Side-chain swaps in a minibinder against a Streptomyces carrier domain-containing protein

Target, a carrier domain-containing protein from Streptomyces (possibly one domain of it): MSPPVPVEDDTRTTVYAIVGAMAPVPDTELTDETALAADLGYDSLRLIELTLALEQGFALPELGAHETATAGTLGDVVRLVSAARLREAAK

Starting minibinder: SRKRREVERLIDRMVGIIRRQHYRRYGGEEGADERWRAVERKLYRFLYSALDAVERNPDNIPIFELFLNVLAEDDEEMKEIAAEILRILRQ

In silico complex, binder last:
């Protein structure tokens, strides 16, 4: 049985909420192209904190901080979390 | 090995700098210690996992370099430490 198709839409909504709430520089217009560092002001410590928040918010096993730290945009984070959720659901 | 131990000491120095950044930002807040323990655990897990990967295959050095550079982006002392780690690994 495949996971429901809307998982990415639900994931996007929640990722946007977490990233937006944690952003050092708030922005009211978040898109998949929004840059975490350049647009939202994320530094290295904040990116590590975001990784932890995403793990908690989605009840996931450890996300790769390396992949999260090198994800440049909100869309990259959505894809990273979506992939992790699909892997976890397949267990 | 002697190289491994020297890199481990440099990793400890980087984590110590990030610890000071954490407490500058969140010192005095309830839960700051608990949040630091989570961040610290994540940092060591990733840094040692990356170091293990380099020891298995030096082709992983550029991947480790990306993470080190992200971590050190905002701190000149961390940039010097990251450069020294990479010099050791490339010997």
């Amino acid at each position: 049985m495949s996971p429901p198709v809307p998982v990415e839409d639900d994931t996007r909504t929640t990722v946007y909420a977490i990233v937006g709430a944690m952003a050092p520089v708030p922005d009211t217009e978040l898109t998949d192209e929004t840059a975490l560092a350049a647009d939202l002001g994320y530094d290295s410590l904040r990116l590590i904190e975001l990784t932890l928040a995403l793990e908690q918010g989605f009840a996931l096993p450890e996300l790769g901080a390396h992949e999260t730290a090198t994800a440049g945009t909100l869309g990259d984070v959505v894809r990273l979390v979506s992939a992790a959720r699909l892997r976890e659901a397949a267990k | 090995s002697r190289k491994r131990r020297e890199v481990e000491r440099l990793i400890d120095r980087m984590v110590g700098i990030i610890r000071r950044q954490h407490y500058r930002r969140y010192g005095g807040e309830e839960g700051a210690d608990e949040r630091w323990r989570a961040v610290e655990r994540k940092l060591y897990r990733f840094l040692y996992s990356a170091l293990d990967a380099v020891e298995r295959n030096p082709d992983n050095i550029p991947i480790f370099e990306l993470f080190l550079n992200v971590l050190a982006e905002d701190d000149e002392e961390m940039k010097e430490i990251a450069a020294e780690i990479l010099r050791i690994l490339r010997q």

Nothing here was measured; every structure and outcome is a computed prediction.

1. The starting design is the first parent sequence, and its Phe46, on helix 2, rests against target Gly64 and Ala65. How would you characterise the impact of F46W on the bound state? Prediction: The bound state is stabilised. Trp46 keeps those contacts, reaches target Thr51 and Thr68, and takes over from binder Lys42 a hydrogen bond to the backbone of target Leu63. The indole NH, a donor that phenylalanine lacks, probably helps. F46W is carried forward.

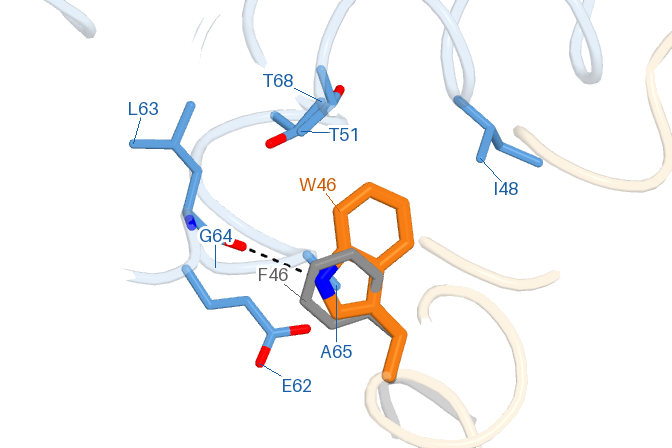
F46W, with the old side chain in gray, the new one in orange, and target residues including Thr51, Leu63, Gly64, Ala65 and Thr68 in blue. Each close-up shows one of several predicted models, with close polar atoms joined by dashes; the description keeps to bonds found in a majority of the models.

2. Binder Ile63, on helix 3, lies against target His66. What is the binding outcome of I63N? Prediction: Improved binding. Asn63 meets the same histidine, so the contacts do not explain the gain. The parent sequence now carries F46W/I63N.

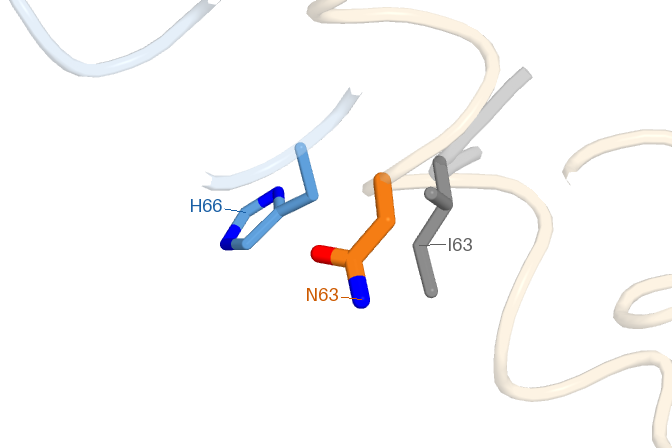
I63N beside target His66.

3. Binder Val39, on helix 2, sits against target Leu45 and Ile48. Should V39M be avoided? Prediction: Yes, modelled binding drops sharply. Met39 touches both residues and extends to target Glu49, while target Ile48 loses binder Lys42 and Leu43 and gains Leu71. The longer side chain seems to disturb a hydrophobic patch that compact valine fits. The parent sequence keeps Val39.

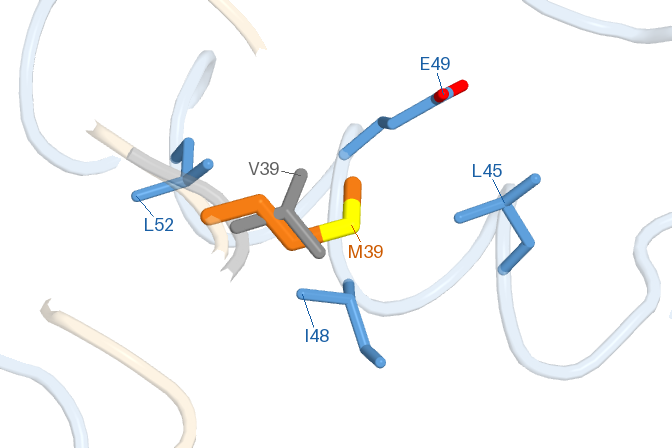
V39M among target Leu45, Ile48, Glu49 and Leu52.

4. Binder Lys42, on helix 2, lies along target Ile48, Leu52 and Glu62 and forms salt bridges with Glu55 and Glu62. Is the K42L candidate expected to hold the target as well as before? Prediction: No, it holds on less well. Leu42 contacts target Ile48, Thr51 and Leu52 but cannot pair with the glutamates, which is the likely cost. Binder Arg45 picks up target Glu55, and binder Trp46 loses target Gly64. Lys42 stays.

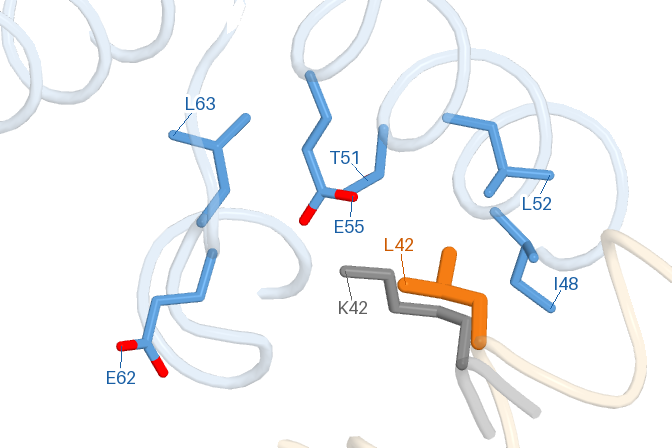
K42L with target Ile48, Thr51, Leu52, Glu55 and Glu62.

5. Binder Ile18, on helix 1, grazes target Leu45, and binder Trp36, on helix 2, has no lasting target contact. Quick check on I18N/W36A: gain, loss, or wash? Prediction: A large loss. Asn18 brushes target Leu45 and Ile48, and Ala36 remains unengaged. Binder His22 and Trp46 gain contacts, but binder Val39 loses target Leu45 and binder Lys42 loses target Ile48. Removing hydrophobic bulk may loosen the binder's own helical bundle, though neither swap can be blamed individually. Both are discarded.

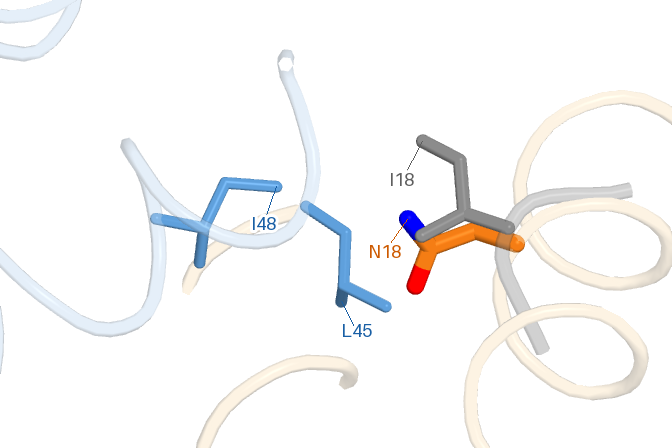
I18N near target Leu45 and Ile48.

6. Consider Q21L, on binder helix 1, where glutamine only skims target Leu45. Does it raise, lower, or preserve predicted binding? Prediction: It roughly preserves it. Leu21 settles against that leucine, and binder Arg35 gains a salt bridge with target Glu49. These additions apparently count for little, and the parent sequence is unchanged.

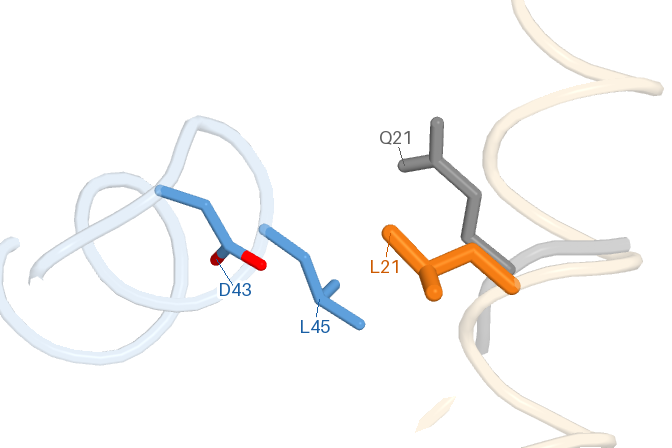
Q21L with target Asp43 and Leu45.

7. Binder Glu40, on helix 2, makes no persistent target contact, while binder Asp74, in a loop, lightly touches target Asp43. How does E40S/D74E affect the bound state? Prediction: The bound state is destabilised. Ser40 finds no steady partner, Glu74 grazes target Asp43 and Ser44, and binder Leu66 meets target Thr70. Serine may weaken the helix, and glutamate leaves a negative charge near the target's aspartate, but the effects cannot be separated. Neither swap is kept.

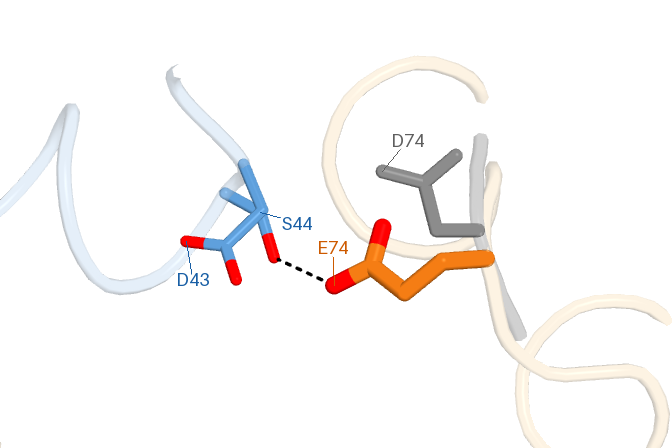
D74E near target Asp43 and Ser44.

8. Binder Arg25, on helix 1, forms a salt bridge with target Asp43 and leans on Leu45. How would you characterise the binding outcome of R25I? Prediction: Severely impaired binding. The candidate cannot be placed reliably on the target, so its contacts are unknown. Isoleucine has neither arginine's charge nor its reach, which suggests that the salt bridge is an anchor. Arg25 stays.

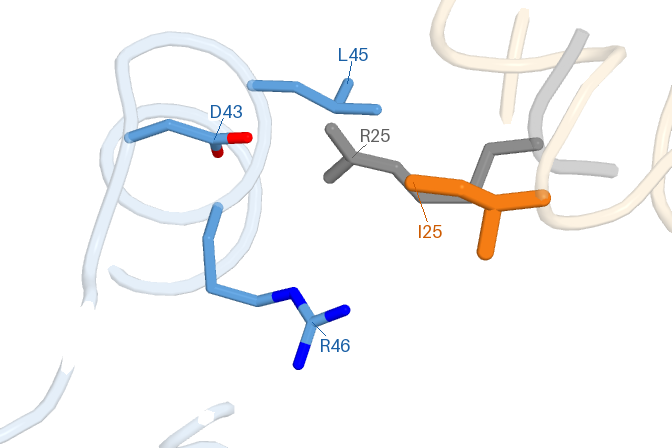
R25I with target Asp43, Leu45 and Arg46.

9. Binder His22, on helix 1, makes glancing contact with target Leu45 and Glu49. Should H22N be avoided? Prediction: Yes, computed binding falls steeply. Asn22 rests on target Leu45, but binder Val39 loses that residue, and binder Tyr26 loses its hydrogen bond to target Arg46. Binder Glu73 replaces Leu71 in hydrogen bonding to target Ser44 and approaches the like-charged Asp43. Histidine may matter mainly by keeping its neighbours in position, and it is retained.

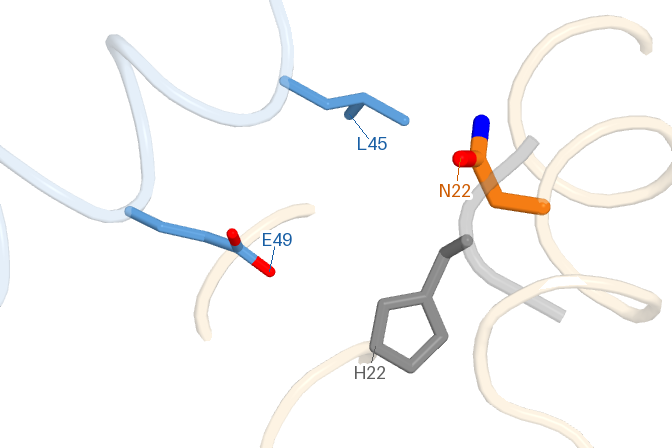
H22N beside target Leu45 and Glu49.

10. Binder His22 skims target Leu45 and Glu49, and binder Asp74 skims target Asp43. Is the H22F/D74E candidate expected to hold on as well as the parent sequence? Prediction: No, far less well. Phe22 lies against target Leu45, and Glu74 has no stable contact. As with H22N, binder Tyr26 loses its bond to target Arg46 and binder Val39 leaves target Leu45. The repetition hints at a role for histidine, although D74E may contribute. Both swaps are dropped.

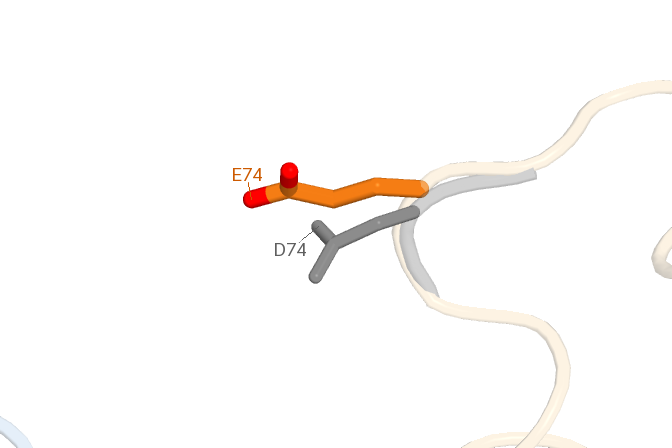
D74E, with the old binder laid onto the new pose and no target residue near enough to draw.

11. Binder Trp46 covers target Thr51, Gly64, Ala65 and Thr68 and hydrogen bonds to the Leu63 backbone. Is W46S a gain, a loss, or a wash? Prediction: About a wash. Ser46 touches target Ala65 and hydrogen bonds to its backbone. Binder His22, Arg35 and Lys42 gain contacts with target Leu45, Glu49 and Thr51, respectively, while binder Asn63 loses target His66. A bond to the target backbone may matter more here than bulk. The parent sequence keeps Trp46.

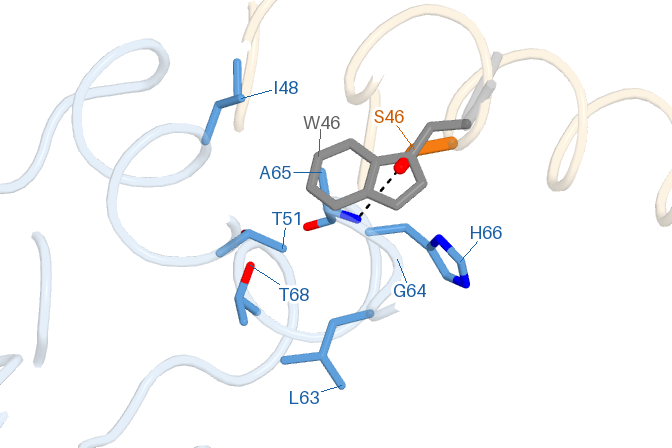
W46S with target Thr51, Leu63, Gly64, Ala65 and Thr68.

12. Binder Lys42 pairs with target Glu55 and Glu62 and touches Ile48 and Leu52; binder Arg45, a turn along helix 2, also pairs with target Glu62. What does K42Y/R45N do to the bound state? Prediction: The bound state is greatly destabilised. No dependable arrangement of the complex emerges. Removing both positive charges probably leaves the acidic patch unmatched, though each swap's share is unknown. Neither is carried forward.

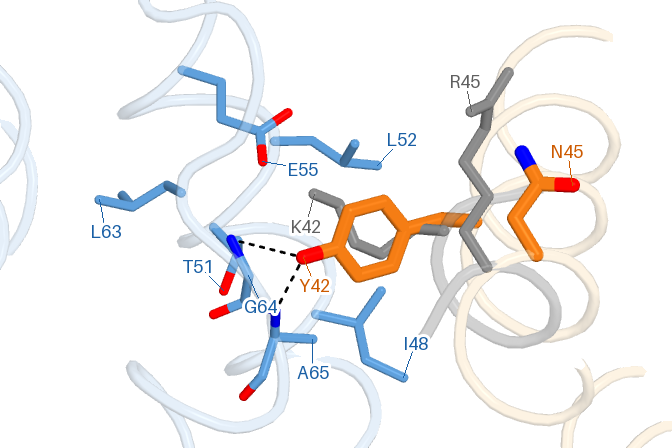
K42Y/R45N with target residues including Ile48, Thr51, Leu52 and Glu55.

13. Binder Ala38, on helix 2, just reaches target Leu52, which binder Lys42 also touches while bridging to target Glu55 and Glu62. What binding outcome do you expect from A38F/K42L? Prediction: Badly impaired binding. The binder's position becomes uncertain. K42L alone costs less, so phenylalanine appears to add harm in this combination, perhaps by crowding target Leu52. The parent sequence stands.

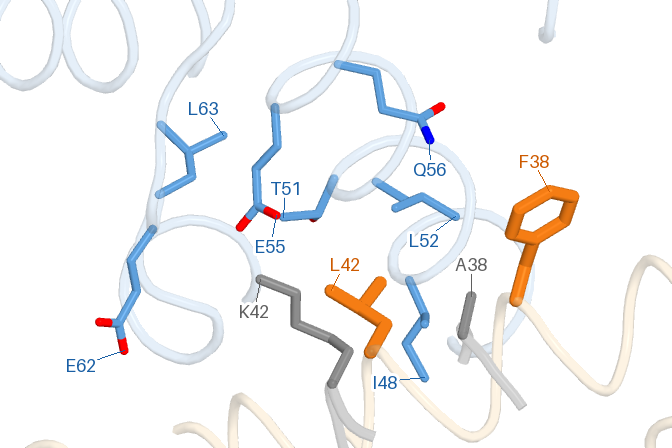
A38F/K42L with target residues including Leu52, Glu55, Gln56 and Glu62.

14. Binder Gln21 has only a marginal contact with target Leu45. Should Q21W be avoided? Prediction: Not necessarily; it is about neutral. Despite its size, Trp21 merely brushes target Ser44 and Leu45. Together with Q21L, this suggests a tolerant position at the rim of the interface. Gln21 stays.

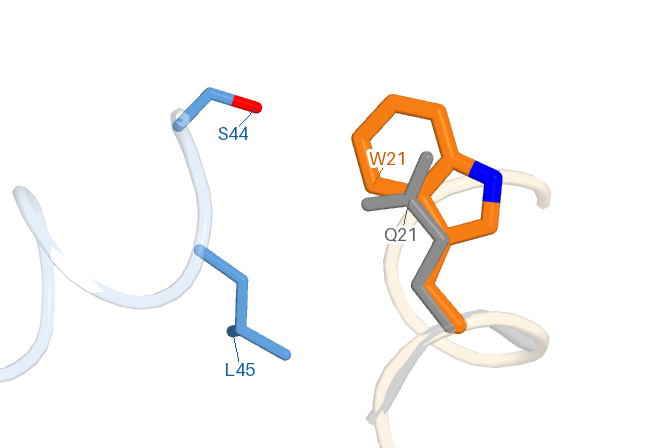
Q21W near target Ser44 and Leu45.

15. Binder Trp46 spans target Thr51, Gly64, Ala65 and Thr68 and bonds to the backbone of Leu63. Is the W46F candidate expected to hold the target as well as before? Prediction: No, it holds on much less well. Phe46 retains only target Gly64 and Ala65. Since small serine is tolerated, the likely problem is a bulky ring lying over the target backbone with no hydrogen bond to offer. Trp46 stays.

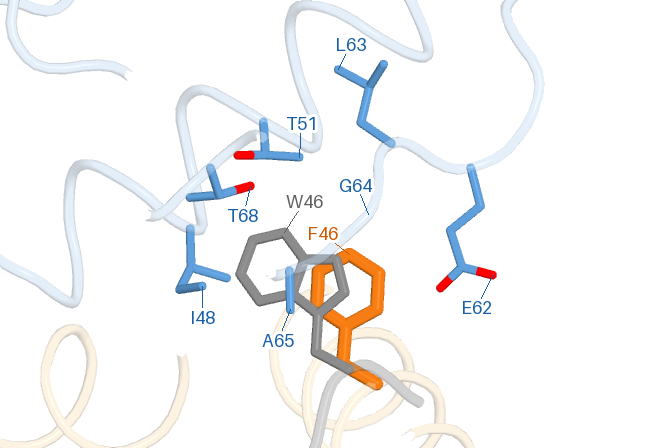
W46F with target Thr51, Leu63, Gly64, Ala65 and Thr68.

16. Binder Lys42 runs past target Ile48 and Leu52 to pair with Glu55 and Glu62. Quick check on K42N: gain, loss, or wash? Prediction: A heavy loss. The modelled complex is too uncertain to show new contacts. Short, neutral asparagine gives up both the charge and the hydrocarbon stretch of lysine, which may explain why it fares worse than leucine. Lys42 is retained.

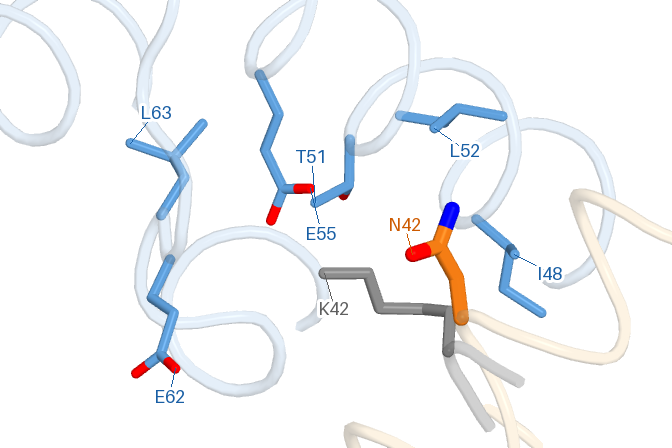
K42N with target Ile48, Leu52, Glu55 and Glu62.

17. Consider N63M, where the binder's asparagine rests against target His66. Does it raise, lower, or preserve predicted binding? Prediction: It more or less preserves it. Met63 keeps that contact, and binder Leu66 gains one with target Ala69. Because methionine and asparagine do similarly well, the earlier gain may reflect removal of the β-branched isoleucine more than added polarity. The parent sequence keeps Asn63.

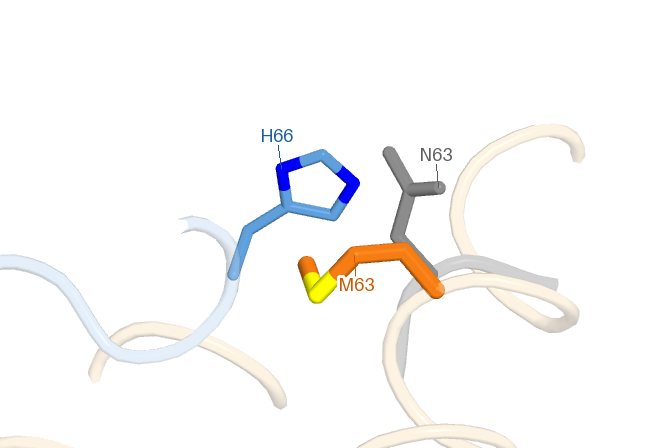
N63M beside target His66.

18. Binder Ala50, on helix 2, has no regular target contact, and binder Leu66, on helix 3, grazes target His66, Ala69 and Thr70. How would you characterise the impact of A50L/L66V on the bound state? Prediction: The bound state is stabilised. Leu50 reaches target Ala65, and Val66 sits against target His66. Enlarging one nonpolar side chain while shortening another may improve the fit to this target helix, though neither swap is tested alone. Both are carried forward.

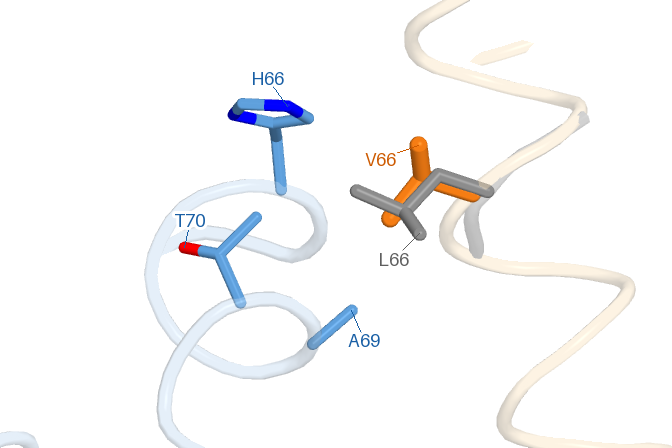
L66V with target His66, Ala69 and Thr70.

The best design overall is F46W/A50L/I63N/L66V. It is predicted to bind far better than the starting design, and its interface is modelled with confidence.

Final sequence: SRKRREVERLIDRMVGIIRRQHYRRYGGEEGADERWRAVERKLYRWLYSLLDAVERNPDNIPNFEVFLNVLAEDDEEMKEIAAEILRILRQ

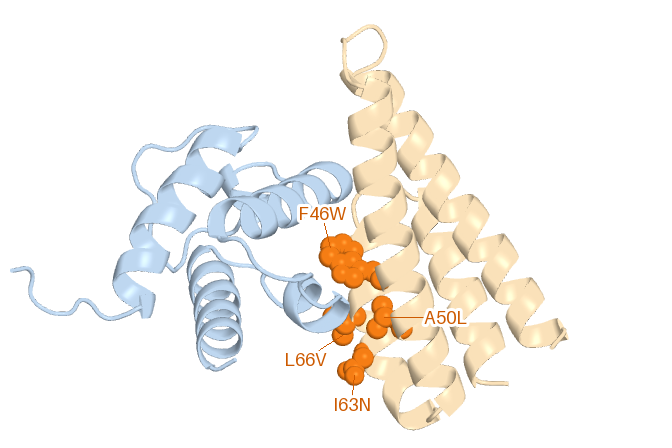
The whole final complex, with the target in pale blue, the binder in pale orange, and side chains that differ from the start as orange spheres.

The predictions favor a binder that sets long, positive side chains against this target's acidic residues: Arg25 facing target Asp43, Lys42 facing target Glu55 and Glu62, and probably Arg45, also at Glu62. Between these anchors, the target's Leu45 and Ile48 suit a compact hydrophobic residue, binder Val39, with binder Leu43 alongside. Binder His22 appears to support this region, where binder Tyr26 hydrogen bonds to target Glu49.

At binder position 46, the predictions favor a side chain that can hydrogen bond to the target backbone, as tryptophan and serine do. Near target Ala65 and His66, they favor binder Leu50 and Val66 as a pair, and asparagine or methionine over isoleucine at binder position 63. Binder position 21 tolerates the larger or more hydrophobic residues tried, with no clear benefit. The binder changes they disfavor are removing the charge at 25 or 42, lengthening Val39 to methionine, replacing His22, and placing phenylalanine at 46.